# Changes to an antibody Fv against a putative iron-sulfur binding protein

The surface covered by the starting antibody Fv was a cysteine-containing loop and its neighbouring helices, largely hydrophobic but with an acidic edge. It belonged to a putative iron-sulfur binding protein from Chloroflexota. Every structure and binding effect described here was predicted by computation rather than measured.

Target sequence: MNDSLLPQIDSGRCTGCERCIEICPTQALAQIHGKAMLLYPDRCIYCTFCEDICPADAIALPFLIVFAGCQRPEDKVGKF

Starting Fv: VH: QVQLQESGPGLVKPSETLSLTCTVSGSSISRNNWHWVRQPPGKGLEGLGVIYLLGIAFYNSALMSRVTISKDNSKSQVSLKMSSLTAADTAVYYCARNSRGPRIDVWGQGTTVTVSS VL: DIQMTQSPSSLSASLGDRVTISCSASQGFKYGLNWYQQKPDGTVKLLIYYASTLHSGVPSRFSGSGSGTDYTLTISSLQPEDIATYYCQQENYESSTFGGGTKLEIK

In silico complex, binder last:
Amino acid sequence: MNDSLLPQIDSGRCTGCERCIEICPTQALAQIHGKAMLLYPDRCIYCTFCEDICPADAIALPFLIVFAGCQRPEDKVGKF
Amino acid sequence: QVQLQESGPGLVKPSETLSLTCTVSGSSISRNNWHWVRQPPGKGLEGLGVIYLLGIAFYNSALMSRVTISKDNSKSQVSLKMSSLTAADTAVYYCARNSRGPRIDVWGQGTTVTVSS
Amino acid sequence: DIQMTQSPSSLSASLGDRVTISCSASQGFKYGLNWYQQKPDGTVKLLIYYASTLHSGVPSRFSGSGSGTDYTLTISSLQPEDIATYYCQQENYESSTFGGGTKLEIK
Repeated sequence: MNDSLLPQIDSGRCTGCERCIEICPTQALAQIHGKAMLLYPDRCIYCTFCEDICPADAIALPFLIVFAGCQRPEDKVGKF
Repeated sequence: QVQLQESGPGLVKPSETLSLTCTVSGSSISRNNWHWVRQPPGKGLEGLGVIYLLGIAFYNSALMSRVTISKDNSKSQVSLKMSSLTAADTAVYYCARNSRGPRIDVWGQGTTVTVSS
Repeated sequence: DIQMTQSPSSLSASLGDRVTISCSASQGFKYGLNWYQQKPDGTVKLLIYYASTLHSGVPSRFSGSGSGTDYTLTISSLQPEDIATYYCQQENYESSTFGGGTKLEIK
């Protein structure tokens, strides 16, 4: 299962302004090759601050329904 | 549309544990962050803590040994527990939603809790 | 911990007056400052976030300004429904920190 509750960054939209990195309370984001990246996903608390501050709308926080346990007999993470 | 309704005992004795429930309608518990805030009589607002979407909670440092915030997505509820109550814990207690960015965008109606023997 | 100091603690003004309420932080912070209105019945609503951005549905007579440690809320022309207590707030991902409030009354 791909758990994509975490912030997703569209590098094409990202302008490299670093506002999301500055606002991140747990320092989960970093600038790599001029673009924002979720370098330390385990630090993310899903606070939404980075999505809100991004002027280019380059950061998305996926809806839970996309990642809420799609039930399959052998599904490893959404498996119930 | 979005409505937050706090409920709880109203009157509680010193040394006991306060349990409050916030019932949420028109908004998803699982897609938002949730605050508890209180207001003692005649005084200002005091933040108690916040629970984030992934289940991590942070608390007011002065109260963190006594406060627990939890959520139950299936019941559309956010809960506050506060142990070792004293008269100083008498207040109106609000639950509130943080849907985006560093701000509280929806507040509950508040529920009055009196701590008295 | 950041402490938020509001002034004045209470204020009386006439309808149509320009009203200014101040909020000072004990140190700088990286999240924007918010303003909330609490009506006499206890109802609380967001007015302004990121220091100067009006929340949806808030009348344009409300405005905010400031940066660093010093912030202001302004009501350009006081209306009867503006009787309330106003709170500044710093959102610090761990818990909210509020100013002491400014009670606004109309003469």

Residues were numbered sequentially along each chain, not by an antibody scheme. HC and LC mark the binder's heavy and light chains, and residues without a prefix are the target's. Each step was made from, and compared with, the best design so far, called the parent.

## Step 1: LC Tyr93His

LC Tyr93His, in CDR-L3, was predicted to leave binding about the same. Either ring rested against Pro25, suggesting that this contact did not require tyrosine. The pose shifted, adding a salt bridge from LC Lys30 to Glu22 but removing the hydrogen bond from HC Arg100 to the Glu51 backbone. The parent was kept.

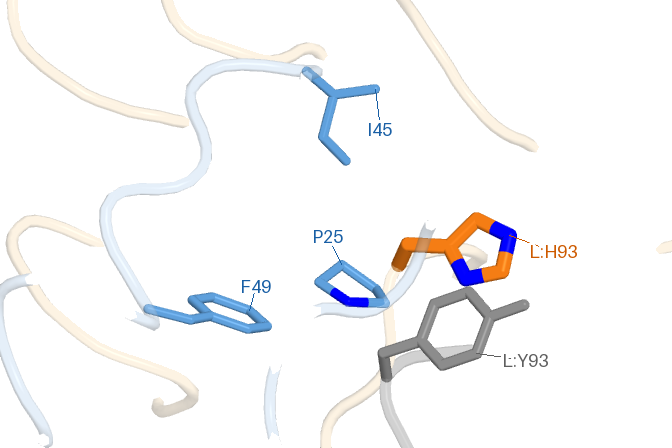
LC Tyr93His, with the old side chain in gray, the new one in orange, and target Pro25, Ile45 and Phe49 in blue. These views use one predicted model apiece and draw its polar contacts as dashes; the text follows the consensus of the predictions, so the two can differ.

## Step 2: HC Gly101Lys

HC Gly101Lys, in CDR-H3, was expected to hurt binding severely and was dropped. The glycine backbone had hydrogen-bonded to Thr48, whereas the variant could not be placed reliably on the target. A loop lying this close probably had no room for a long side chain.

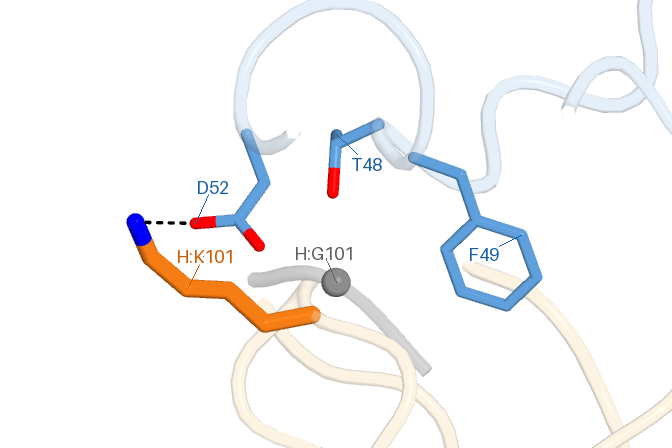
HC Gly101Lys beside target Thr48, Phe49 and Asp52.

## Step 3: HC Ile56His

In CDR-H2, HC Ile56His was predicted to improve binding, and the variant became the parent. Histidine lay against Ile45 as isoleucine had, although the pose moved. The contacts did not explain the gain.

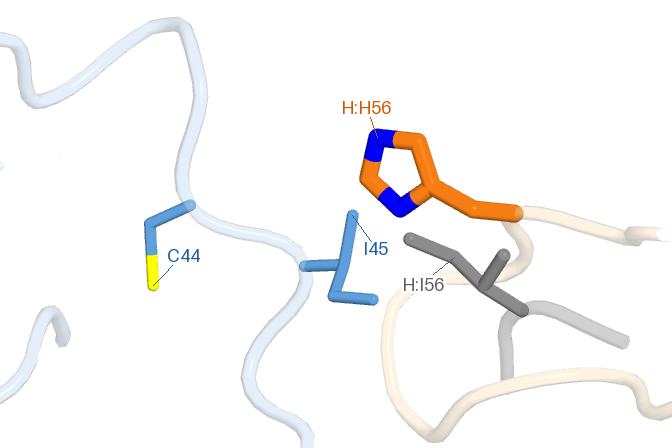
HC Ile56His near target Cys44 and Ile45.

## Step 4: HC His56Ile, HC Ser99Lys and LC Glu91Asn

Combining the reversion HC His56Ile with HC Ser99Lys and LC Glu91Asn was predicted to impair binding. In the parent, HC His56 met Ile45, HC Ser99 grazed Thr48, and LC Glu91 lay against Phe49. No dependable pose emerged for the variant. The reversion undid an earlier gain, but its share of the loss was unknown, and all three changes were discarded.

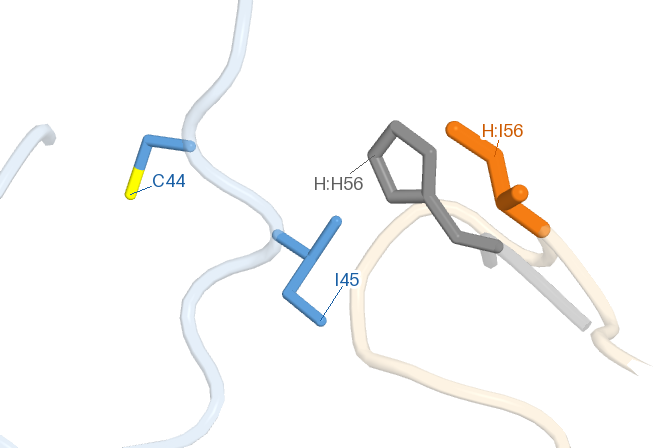
HC His56Ile near target Cys44 and Ile45, with the variant laid onto the parent's pose.

## Step 5: HC Arg31Ser, HC Leu53Arg and LC Lys30Leu

Together, HC Arg31Ser, HC Leu53Arg and LC Lys30Leu were expected to hurt binding, so the parent stood. In a shifted pose, HC Ser31 lost the arginine's contact with Leu64. HC Arg53 hydrogen-bonded to the backbone of Tyr46 and Cys47 but gave up Phe63, while LC Leu30 reached Arg19 and made a backbone hydrogen bond to Glu22. The new polar bonds may not have repaid the lost packing on the hydrophobic helix.

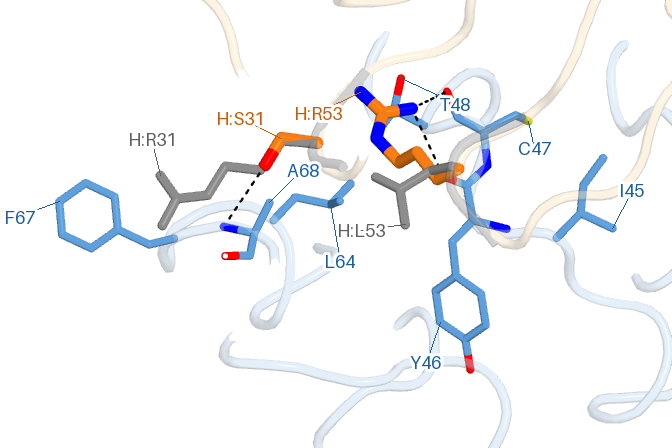
HC Leu53Arg and HC Arg31Ser near target Tyr46, Cys47 and Leu64, with the parent laid onto the new pose.

## Step 6: HC Asn98Ile and LC Asn92Tyr

The pair HC Asn98Ile and LC Asn92Tyr was expected to help binding, and both were carried forward. In CDR-H3, HC Asn98 had only brushed Cys47 and Phe49, whereas isoleucine packed against Phe49, a suitable partner for a nonpolar side chain. LC position 92 made no consistent contact before or after. As the pose adjusted, HC Arg100 took over from HC Gly101 in making a backbone hydrogen bond to Thr48, and lost its salt bridge to Asp52. Neither change was tested alone.

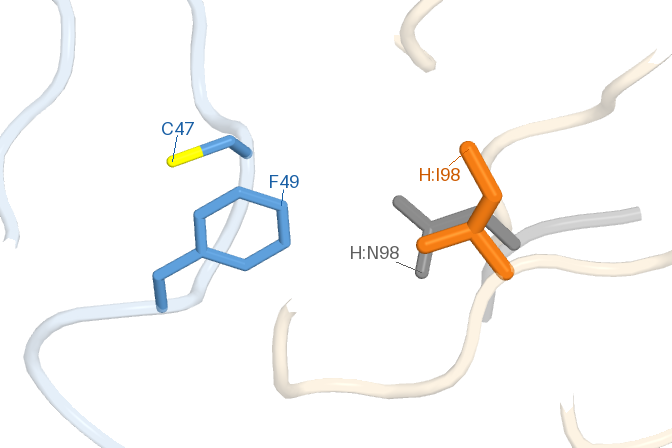
HC Asn98Ile beside target Cys47 and Phe49.

## Step 7: HC Asn33Lys

HC Asn33Lys, in CDR-H1, was predicted to impair binding greatly and was rejected. Asparagine had hydrogen-bonded to the Cys47 backbone, and with lysine the complex had no well-defined arrangement. The short, neutral amide probably matched a spacing that a longer, charged side chain could not.

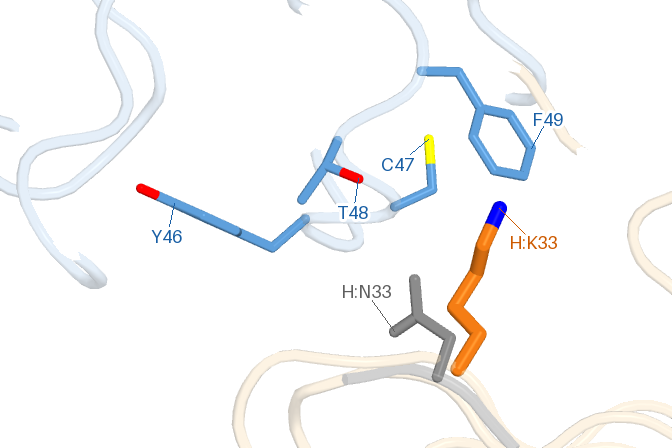
HC Asn33Lys near target Tyr46, Cys47, Thr48 and Phe49, overlaid on the parent's pose.

## Step 8: LC Tyr50Asp

The CDR-L2 change LC Tyr50Asp was expected to hurt binding badly. Tyrosine had contacted Ile23, Asp52 and Ile53 and hydrogen-bonded to Asp52, but the variant's placement was uncertain. Aspartate removed both ring and hydroxyl and would have brought a negative charge near Asp52, any of which could have contributed. The parent was retained.

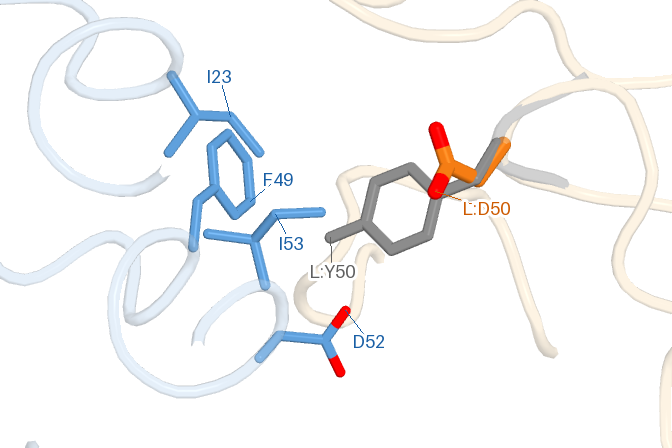
LC Tyr50Asp near target Ile23, Asp52 and Ile53, overlaid on the parent's pose.

## Step 9: LC Tyr50Phe

At the same position, LC Tyr50Phe was predicted to impair binding sharply. Phenylalanine still touched Ile53 but lost Ile23 and Asp52, including the hydrogen bond. Elsewhere, HC Arg31 lost contact with Phe67. Because only the hydroxyl had been removed, its bond to Asp52 appeared central to this position, and tyrosine stayed.

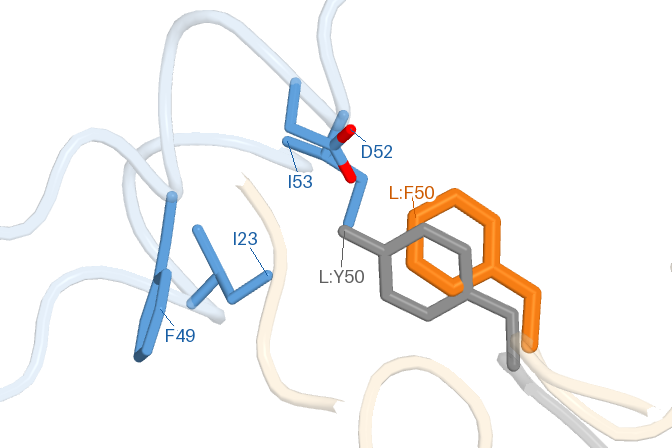
LC Tyr50Phe among target Ile23, Phe49, Asp52 and Ile53.

## Step 10: HC Tyr52Arg, HC His56Tyr and HC Arg100Gln

HC Tyr52Arg, HC His56Tyr and HC Arg100Gln were jointly expected to hurt binding severely, and none was kept. HC Tyr52 had covered Ile45 and Cys47, HC His56 had touched Ile45, and HC Arg100 had lain against Thr48 and Asp52 while its backbone bonded to Thr48 and Phe49. The variant gave no trustworthy pose. Replacing an aromatic ring with a charge over a nonpolar patch was one plausible cause, though it was not isolated.

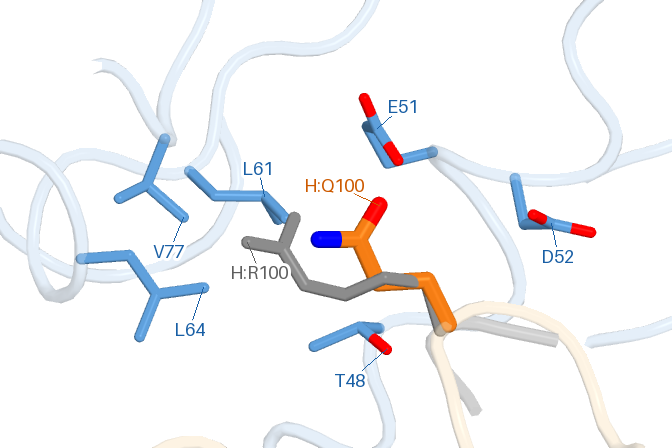
HC Arg100Gln near target Thr48, Glu51 and Asp52, overlaid on the parent's pose.

## Step 11: LC Tyr31Arg

In CDR-L1, LC Tyr31Arg was predicted to impair binding and was set aside. Tyrosine had spanned Arg19, Glu22, Ile23 and Ile53. Arginine kept the isoleucine contacts and formed a salt bridge and a backbone hydrogen bond with Glu22, but lost Arg19. HC Arg31 also parted from Phe67, and HC Arg100 from Asp52. A ring may have suited this partly hydrophobic site better than a flexible, charged chain.

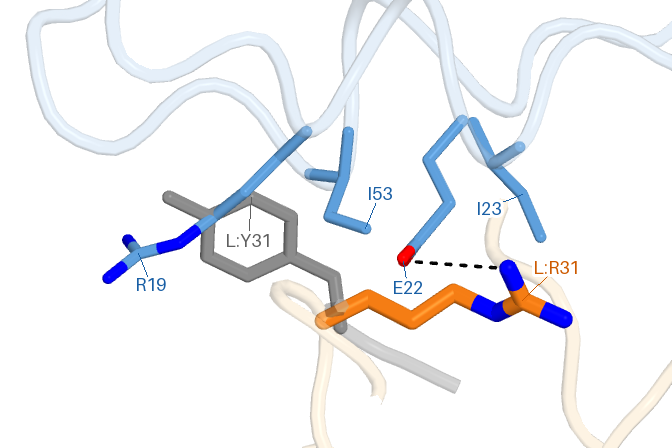
LC Tyr31Arg near target Arg19, Glu22, Ile23 and Ile53, with the parent laid onto the new pose.

## Step 12: HC Arg31Leu, LC Phe29Tyr and LC Glu91Phe

The combination of HC Arg31Leu, LC Phe29Tyr and LC Glu91Phe was predicted to improve binding and gave the new parent. HC Arg31 had touched Leu64 and Phe67 and hydrogen-bonded to the Leu64 backbone. Leucine gave up that bond but extended the packing to Phe63 and Ala68. LC Phe91 reached Phe49, whereas the glutamate had no stable contact in the parent, and LC Tyr29 newly skimmed Glu22 and Ile23. Better coverage of hydrophobic surface was a likely explanation, although no single change could be credited.

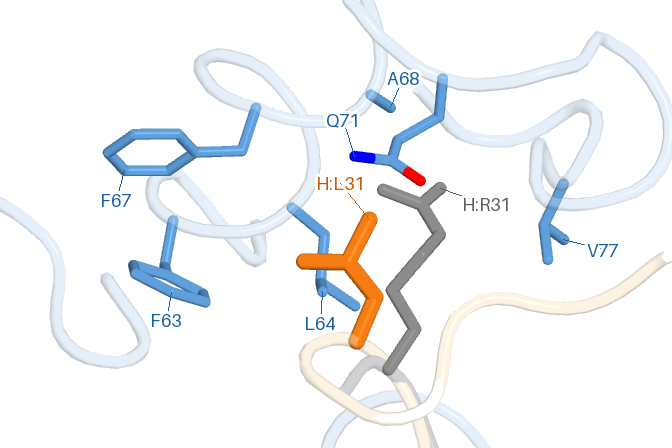
HC Arg31Leu beside target Phe63, Leu64, Phe67 and Ala68.

## Step 13: LC Tyr31His

LC Tyr31His was expected neither to help nor to hurt binding appreciably, and the parent remained. Histidine preserved the tyrosine's hydrogen bond to Glu22 and its contacts with Ile23 and Ile53. It also leaned against Glu22, which gained a salt bridge to LC Lys30. Either polar ring seemed able to serve this mixed site.

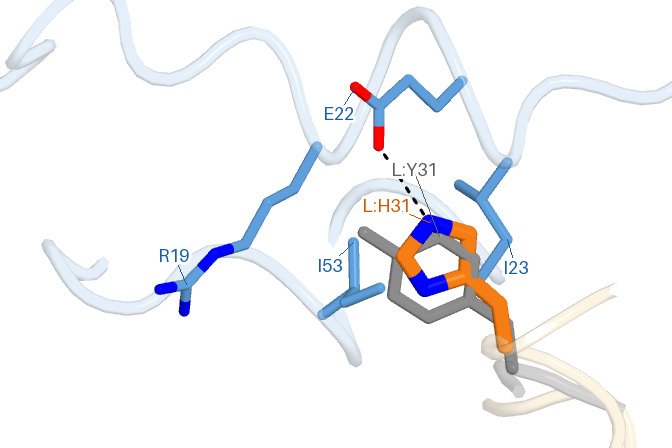
LC Tyr31His among target Arg19, Glu22, Ile23 and Ile53.

## Step 14: HC His56Arg and HC Phe58Tyr

Two CDR-H2 changes, HC His56Arg and HC Phe58Tyr, were predicted to impair binding greatly and were dropped. Both parent residues had rested on Ile45. In the altered pose, HC Arg56 scarcely reached it and HC Tyr58 met Val77 instead. HC Leu54 also left Ile45, and HC Leu31 left Leu64. New contacts, including LC Tyr93 with Ile45 and LC Tyr29 with Ile23, apparently did not compensate.

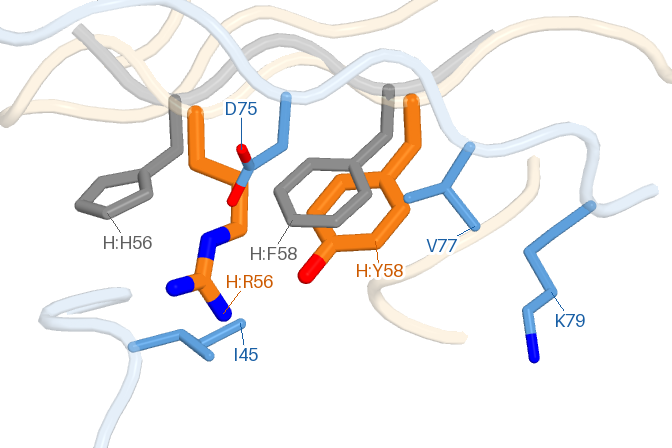
HC Phe58Tyr and HC His56Arg near target Ile45 and Val77, with the parent laid onto the new pose.

## Step 15: HC Ser27Arg, HC Arg100Asn and LC Tyr50Gly

Introducing HC Ser27Arg, HC Arg100Asn and LC Tyr50Gly was expected to hurt binding heavily, so the parent stood. HC Ser27 had made no lasting contact, but HC Arg100 had engaged Thr48, Phe49, Asp52 and Phe80, and LC Tyr50 had held Asp52 and Ile53. The variant could not be positioned with any certainty. Given steps 8 and 9, losing the tyrosine may have been enough.

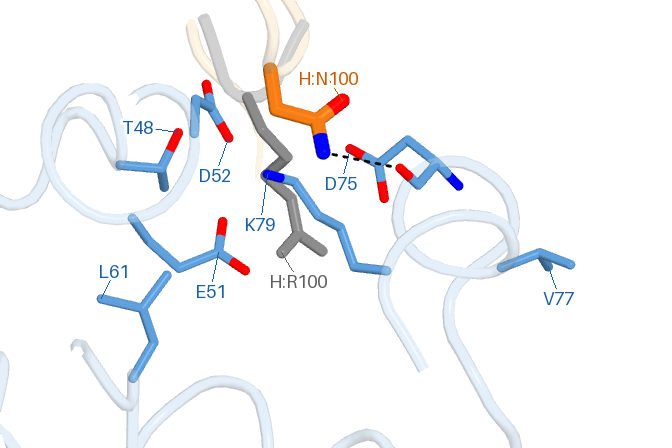
HC Arg100Asn near target Thr48, Glu51 and Asp52.

## Step 16: HC Leu31Tyr and HC Leu54Trp

HC Leu31Tyr with HC Leu54Trp was predicted to impair binding and was not adopted. HC Tyr31 touched Phe67 and hydrogen-bonded to its backbone, but lost Phe63, Leu64 and Ala68. HC Trp54 kept Tyr46 while exchanging Met1 and Ile45 for Phe67. The pose moved, separating HC Phe58 from Ile45 and LC Phe91 from Phe49, perhaps because one or both rings were too bulky.

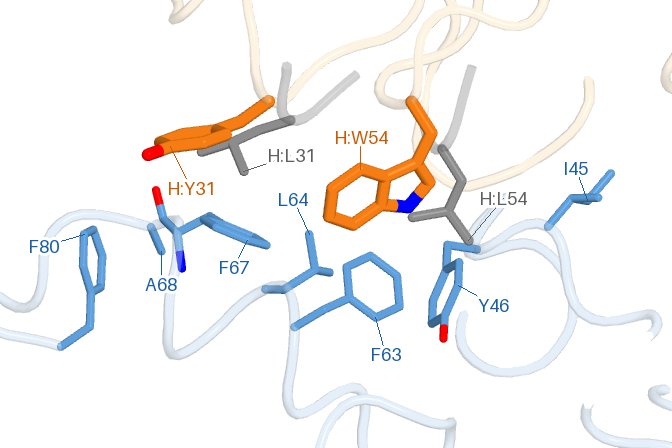
HC Leu31Tyr and HC Leu54Trp near target Ile45, Tyr46, Phe63, Leu64 and Phe67.

## The final design and what the target favored

The best design arose in step 12 and was predicted to bind far better than the start, with a confidently modelled interface. It carried HC Arg31Leu, HC Ile56His, HC Asn98Ile, LC Phe29Tyr, LC Glu91Phe and LC Asn92Tyr.

Final Fv: VH: QVQLQESGPGLVKPSETLSLTCTVSGSSISLNNWHWVRQPPGKGLEGLGVIYLLGHAFYNSALMSRVTISKDNSKSQVSLKMSSLTAADTAVYYCARISRGPRIDVWGQGTTVTVSS VL: DIQMTQSPSSLSASLGDRVTISCSASQGYKYGLNWYQQKPDGTVKLLIYYASTLHSGVPSRFSGSGSGTDYTLTISSLQPEDIATYYCQQFYYESSTFGGGTKLEIK

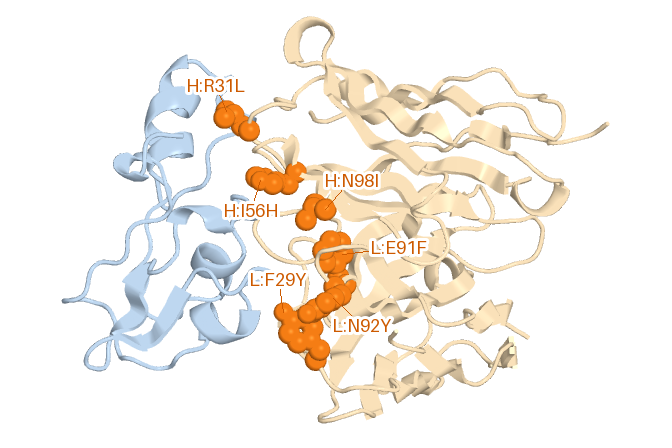
The final complex, with the target in pale blue, the binder in pale orange, and side chains that differ from the start as orange spheres.

The predictions favored nonpolar side chains over the target's hydrophobic patches: HC Leu31 on the helix from Phe63 to Ala68, and HC Ile98 and LC Phe91 on Phe49, although each arrived alongside other changes. HC Tyr52, HC Leu53, HC Leu54, HC His56 and HC Phe58 covered the loop from Ile45 to Cys47, with histidine preferred to isoleucine at HC position 56.

Single changes pointed most clearly to keeping LC Tyr50 with its hydroxyl at Asp52, the short amide of HC Asn33 at the Cys47 backbone, and the small HC Gly101 near Thr48. At LC position 31, a polar ring, either tyrosine or histidine, was preferred to arginine. The predictions disfavored introducing lysine or arginine against the central loop, enlarging HC Leu31 and HC Leu54 together, and gaining hydrogen bonds or salt bridges at the expense of established packing.